Residue replacements in a nanobody against an archaeal RPB9-like zinc ribbon protein

The target is an archaeal DNA-directed RNA polymerase II subunit RPB9-like zinc ribbon domain-containing protein.

Target sequence: MVTADLRYCPECGGVMVYDRNSKLYTCSSCGISMNMQQIIEYQEKLRSEKERVEREKRKKEEYLEWWLSSKK

Starting nanobody, numbered sequentially: QVQLQESGGGLVQAGDSLRLSCAASGRTDSIKAMGWFRQAPGKEREFVAASSLITLYVDSVKGRFTISRNNAKNTVYLQMNSLKPEDTAVYYCVASDRGSLIRRGYGDTVRYWGQGTQVTVSS

Structure prediction before any mutation:
């Protein structure tokens, strides 16, 4: 079960306004319009991007530690 | 050090279509998101569309405009259908090395701006 915060725009952080007829969330700040599935997908992709960046940073740190220890 | 070059603007009548193109050159491997902003006379620049982690549109163009991207050519396109006089603006191609073009709590997340291409829609 995927949990999403639908109150705030995942792009700019502005307050989302929901229209029951169109089933769209529109950001009151930047004007971006998304349905619920798009918000959930974007939040998942943002989470995955953060995890990928952190994983790559860790790999670089591990490689540096290996290199420094091997110089002796 | 990315250069953006727009093309495809012009003068058209309401109901017509236009297709804007924007080619990126330089260090294009750092580009994570591309998109379009526009500025009408006497108004502030506003977001139009982005090809980022997902495809995003401002509400006023949804269903009429379609953004697409050819990664092999480092080119983004904006297909503008059913044009209205209120779509008249200078359209700017934008690019970012982040996964979004607008970011909460930060300044400008757009790193690169094109020179702009004029779109004029007469009634």
């Amino acid at each position: 079960m995927v949990t999403a915060d639908l109150r705030y725009c995942p792009e700019c952080g502005g307050v989302m306004v929901y229209d029951r007829n169109s089933k769209l969330y529109t950001c009151s700040s930047c004007g971006i319009s998304m349905n619920m599935q798009q918000i959930i997908e974007y939040q998942e992709k943002l989470r995955s991007e953060k995890e990928r960046v952190e994983r790559e940073k860790r790999k670089k740190e591990e490689y540096l530690e290996w290199w420094l220890s091997s110089k002796k | 050090q990315v250069q953006l070059q727009e093309s495809g603007g012009g003068l058209v009548q309401a109901g017509d279509s236009l297709r804007l193109s924007c080619a990126a050159s330089g260090r294009t491997d750092s580009i994570k998101a591309m998109g379009w902003f526009r500025q009408a006379p006497g108004k502030e620049r506003e977001f139009v569309a982005a090809s980022s982690l997902i495809t995003l549109y401002v509400d006023s163009v949804k269903g009429r405009f379609t953004i697409s991207r050819n990664n092999a050519k480092n080119t983004v396109y904006l297909q503008m259908n059913s044009l209205k006089p209120e779509d008249t603006a200078v359209y700017y191609c934008v690019a970012s090395d982040r996964g979004s073009l607008i970011r909460r709590g930060y300044g400008d997340t757009v790193r690169y701006w094109g020179q702009g291409t004029q779109v004029t829609v007469s009634s």

All structures and effects described here are computational predictions and may not reflect real binding.

Round 1. The binder is changed by L53P+I54V+L101V, and binding is predicted to weaken. In CDR2, L53 and I54 originally rest on the target helix around Y42 and K45, while the backbone of L101 in CDR3 hydrogen-bonds to target E11. The variant cannot be placed reliably. Proline may distort CDR2, but no replacement is isolated, and the starting design remains the incumbent.

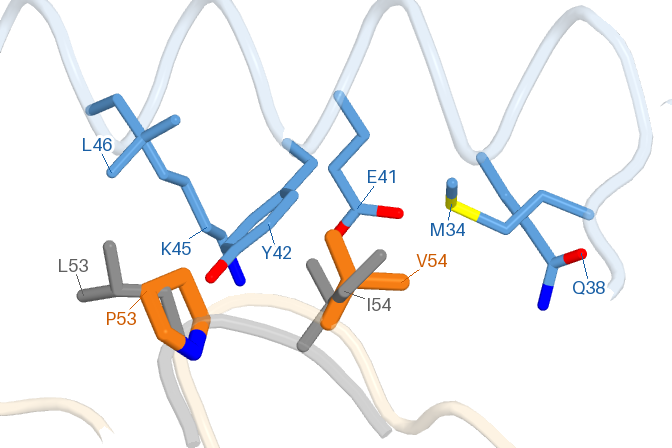
L53P+I54V overlaid on the earlier pose near target Q38, Y42 and K45, with old side chains gray, new ones orange and target residues blue. These views use one predicted model apiece and draw its polar contacts as dashes; the discussion ignores those that don't recur across predictions.

Round 2. The binder bearing L53I+V58T is predicted to underperform the incumbent. L53 lies against target Y42, K45 and L46, and V58 against target G31. No dependable arrangement emerges for the variant. Altered branching at 53 or added polarity at 58 may disturb this packing.

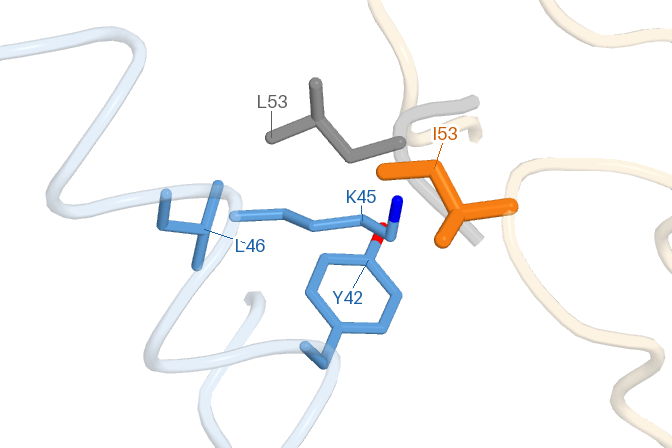
L53I beside target Y42, K45 and L46.

Round 3. The binder bearing I102V is expected to engage the target more tightly than the incumbent does, and replaces it. Valine keeps the backbone hydrogen bond to target E11 and the packing against E11 and C12, but not C30. Binder S100 gains a hydrogen bond to target E11, and binder G99 and Y106 to target E49, while framework K62 loses its bond to target Q38. The smaller side chain may let CDR3 settle differently.

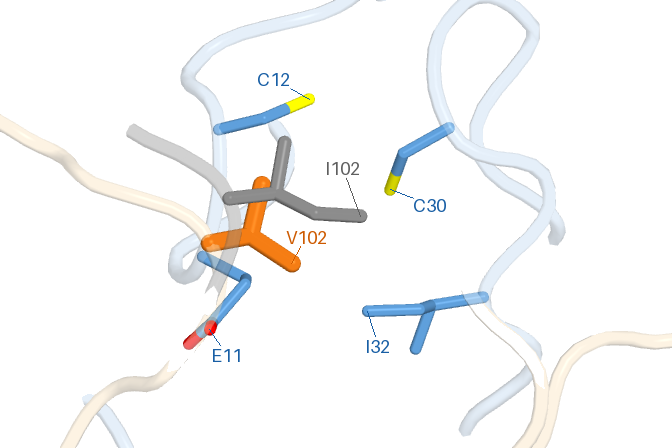
I102V beside target E11, C12, C30 and I32.

Round 4. The replacements V58F+D59E+R104Y lead to a large predicted impairment. In the incumbent, V58 and D59 meet the target strands at T26, G31 and S33, and R104 meets the target loop at P10 and E11. The variant's position is uncertain, so its contacts cannot identify the cause.

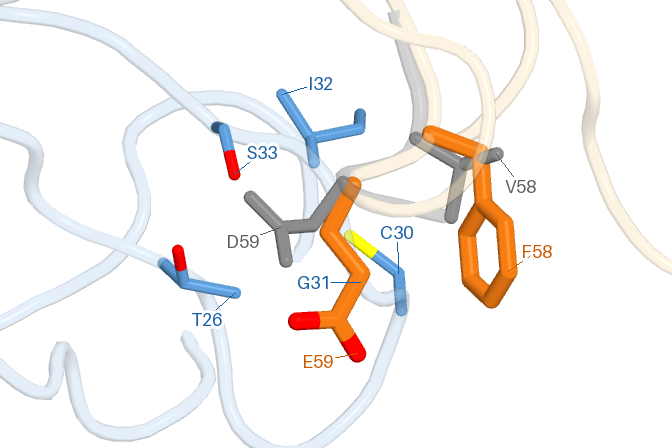
V58F+D59E beside target T26, G31 and S33.

Round 5. The binder bearing S52G+G99R+R103N falls far below the incumbent in the prediction, with no well-defined complex. Binder S52 and R103 only graze the target, whereas the G99 backbone hydrogen-bonds to target Y42 and E49. Altered loop conformations are a possible cause.

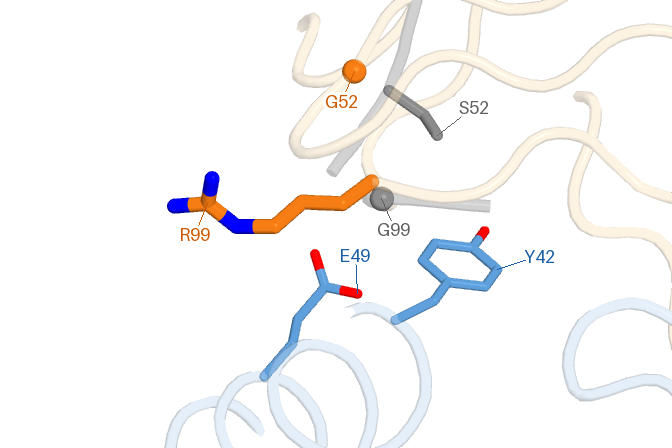
S52G+G99R overlaid on the earlier pose near target Y42 and E49.

Round 6. With K32R+Y57S+D59T, the binder is expected to engage the target much less tightly than the incumbent does. Binder K32 has only marginal contact with target E49, but Y57 and D59 pair backbone to backbone with target S33 and G31. The variant has no reliable placement, perhaps because this strand pairing loses support.

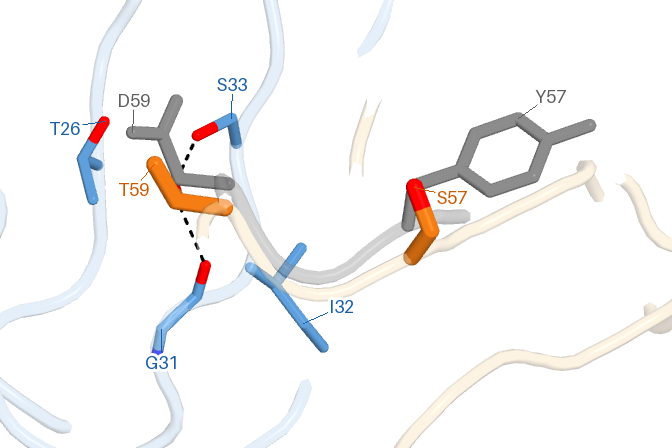
Y57S+D59T beside target T26, G31 and S33.

Round 7. The binder is changed by L53Q+R98D+G99S+L101I, and a severe impairment is predicted, leaving the binding mode unresolved. Binder L53, R98 and G99 all contact the target in the incumbent, and L101 bonds to target E11. A polar glutamine may suit target Y42 and L46 poorly, although the charge reversal at 98 or the other replacements could also matter.

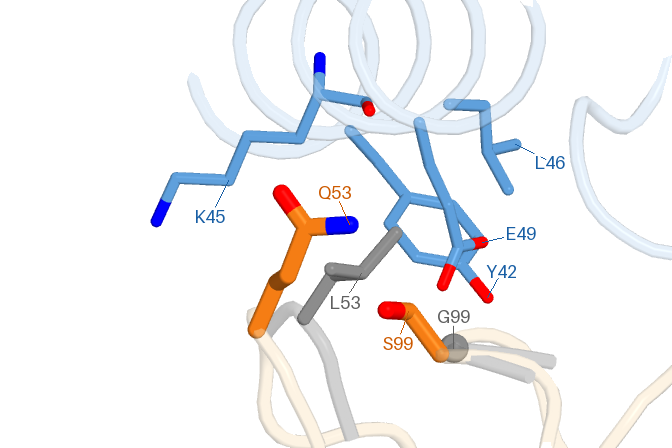
L53Q+G99S overlaid on the earlier pose near target Y42, K45, L46 and E49.

Round 8. The binder bearing T55N+V58F+D59E+S100K is predicted to outperform the incumbent and succeeds it. Where S100 hydrogen-bonds to target E11, K100 lies along E11 and L46 and bonds to the P10 backbone; a long cationic side chain plausibly suits the acidic E11. F58 and E59 preserve the contacts with target G31, though E59 gives up target S33, and N55 makes no lasting contact. Binder K62 regains target Q38, while G99 and Y106 lose their bonds to the helix. Since V58F+D59E is tolerated here, R104Y becomes the likelier cause in round 4.

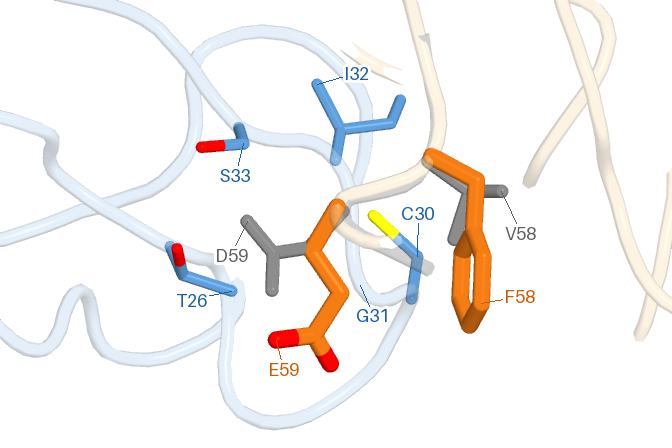
V58F+D59E beside target T26, C30, G31 and S33.

Round 9. The binder bearing K100S+R104P is modelled as binding less tightly than the incumbent. Serine recovers its hydrogen bond to target E11 but lacks lysine's reach to P10 and L46. Proline forfeits arginine's packing against target C12 and its bond to the G13 backbone. Either loss could loosen the hold on this loop.

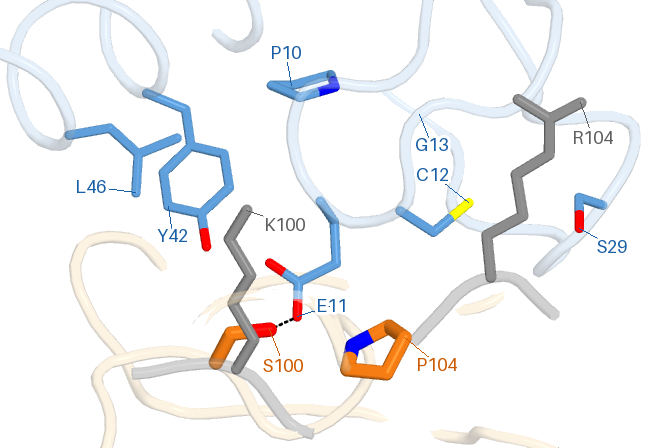
K100S+R104P beside target P10, E11, C12, G13 and L46.

Round 10. The single replacement Y57M brings a large predicted loss of binding. Y57 hydrogen-bonds to target S33 through its backbone, which methionine could also do, yet no trustworthy complex results. The contacts do not explain this; tyrosine may help hold the binder strand in shape.

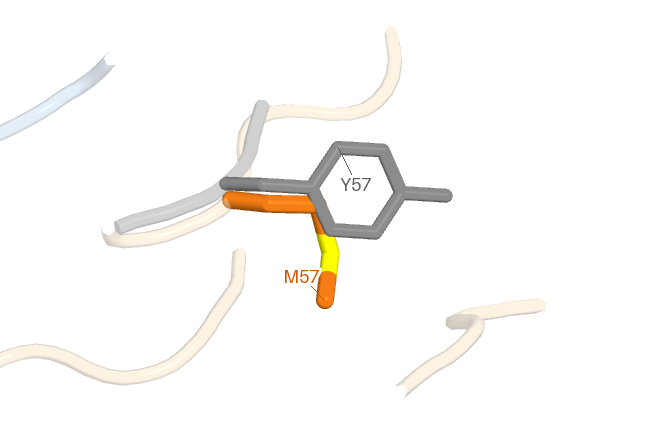
Y57M in the binder, with no target residue near enough to draw.

Round 11. The binder bearing L101Y is computed to underperform the incumbent. The backbone bond to target E11 persists, but the ring adds no contact, and binder R104 no longer rests against target C12. The extra bulk may shift CDR3.

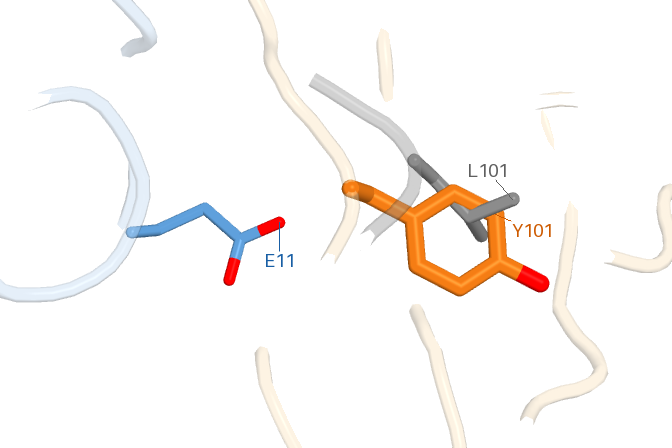
L101Y beside target E11.

Round 12. The binder bearing G99Y+T109D is expected to engage the target more tightly and becomes the incumbent. G99 merely brushes target Y42, whereas Y99 packs against E49 on the target helix. Position 109 makes no stable contact before or after. The new aromatic packing is the likelier contributor, though the replacements are not separated.

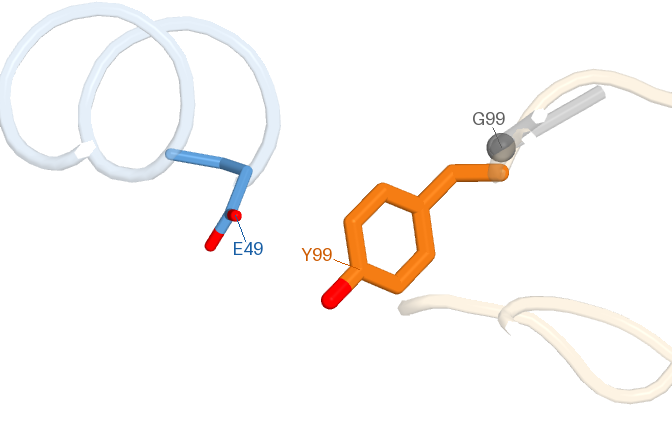
G99Y beside target E49.

Round 13. The binder is changed by Y57F+Y99F+L101V, and predicted binding drops sharply. F99 keeps target E49 and adds L46, and V101 retains its bond to target E11. However, F57 loses the pairing with target S33, and binder L56, K62 and R104 lose interactions with target I32, S33 and G13, respectively. Together with round 10, this suggests that Y57, perhaps through its hydroxyl, supports the strand pairing.

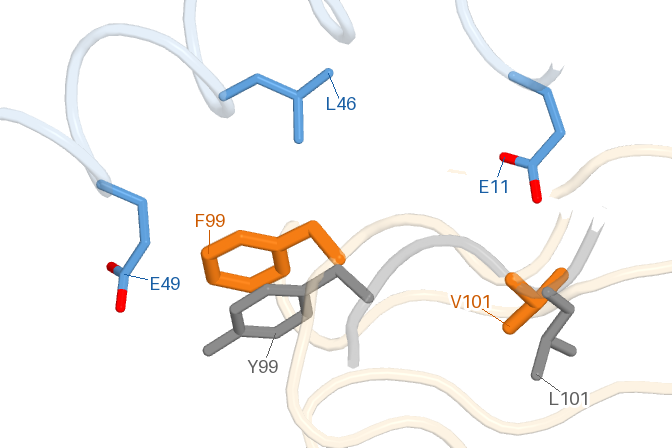
Y99F+L101V beside target E11, L46 and E49.

Round 14. The binder bearing D97L is predicted to perform like the incumbent, which is retained. Neither side chain steadily contacts the target, which may explain why exchanging a charge for a hydrophobic group matters little.

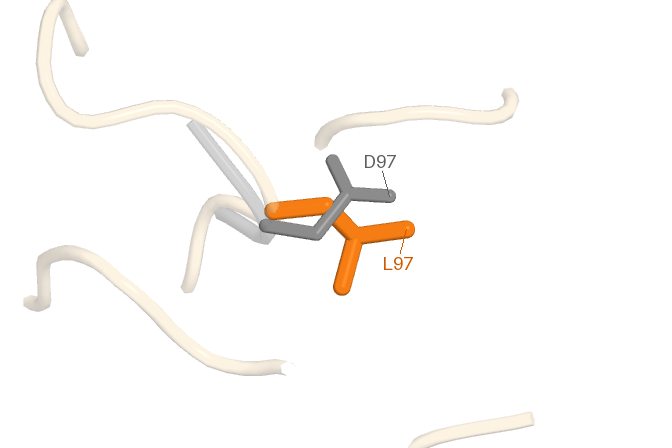
D97L in the binder, with no target residue near enough to draw.

Round 15. The binder bearing R111A is expected to bind about as tightly as the incumbent and is not carried forward. Neither residue has a persistent target contact. As in round 14, the bond from binder R104 to target G13 disappears without evident cost, suggesting that it is dispensable.

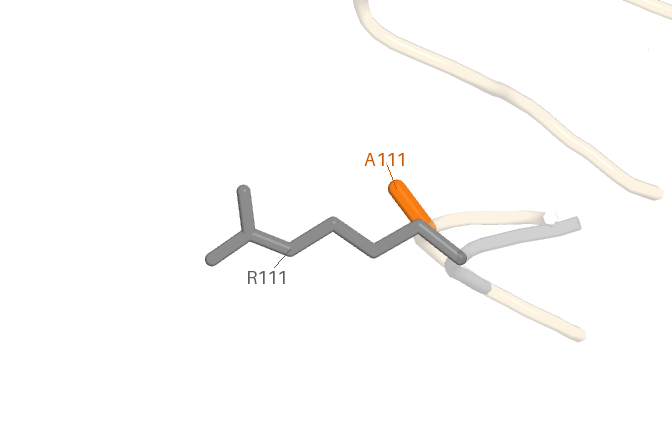
R111A in the binder, with no target residue near enough to draw.

Round 16. The replacements F58L+E59Y+G107D enhance predicted binding and are all kept. L58 retains phenylalanine's contact with target G31 but not C30. Y59 preserves the packing against target T26 and the backbone bond to G31, and now also lies against G31. Position 107 remains without stable contact. A flat ring may cover the target glycine well, although its contribution is not isolated.

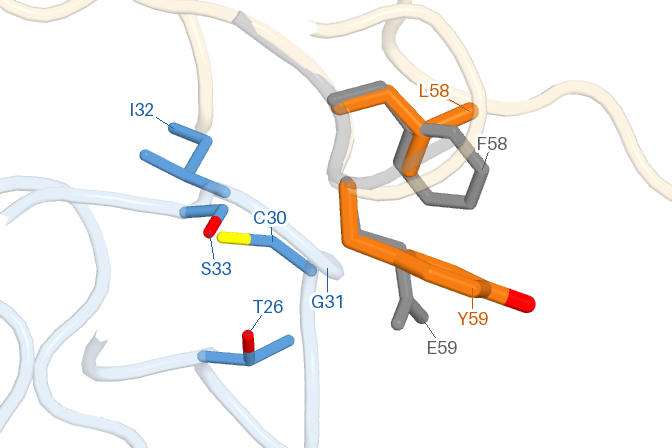
F58L+E59Y beside target T26, C30, G31 and S33.

Round 17. The binder bearing L53I+Y59D+K100S is predicted to underperform the incumbent by a wide margin. I53 gains target E41 but loses L46, E49 and the backbone bond to K45. D59 trades packing against target G31 for contacts with S33, and S100 trades packing against target E11 and L46 for a hydrogen bond to E11. Binder R98 and Y99 gain contacts, while I54 and K62 lose some. The new polar contacts apparently do not offset the lost packing.

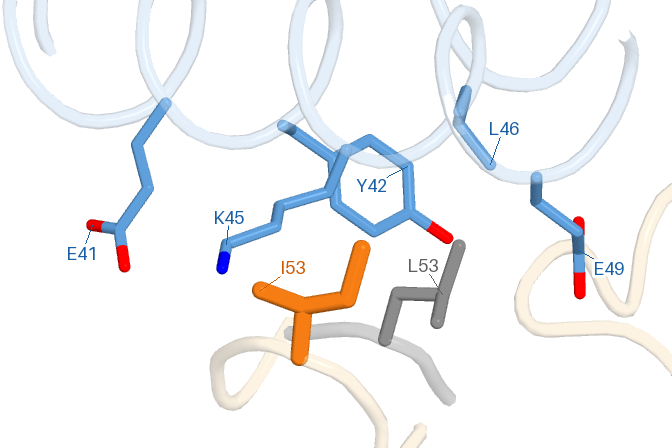
L53I beside target E41, Y42, K45, L46 and E49.

The best design is that of round 16, which carries T55N+V58L+D59Y+G99Y+S100K+I102V+G107D+T109D and is predicted to bind far better than the starting nanobody.

Final sequence: QVQLQESGGGLVQAGDSLRLSCAASGRTDSIKAMGWFRQAPGKEREFVAASSLINLYLYSVKGRFTISRNNAKNTVYLQMNSLKPEDTAVYYCVASDRYKLVRRGYDDDVRYWGQGTQVTVSS

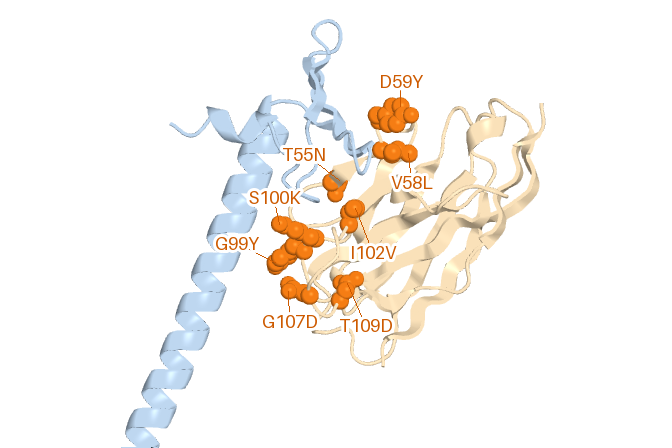
The final complex, with the target pale blue, the binder pale orange and side chains that differ from the start as orange spheres.

The predictions favor a binder that holds the target's helix, strand edge and E11 loop together. Against the helix, they favor aliphatic L53, I54 and L56 around target Y42, with tyrosine at 99 against target E49. Along the strand, they favor backbone pairing from binder positions 57 and 59, both tyrosine in the best design, supported by a hydrophobic residue at 58 and framework F47 and K62. At the loop, the preferred binder has a long lysine at 100, leucine at 101, a compact valine at 102 and arginine at 104.

The predictions disfavor methionine at 57 and tyrosine at 101. Every variant that replaces binder L53, Y57, L101 or R104 fares worse, although most carry other replacements too. Binder positions 97 and 111 tolerate the changes tried but offer no predicted gain.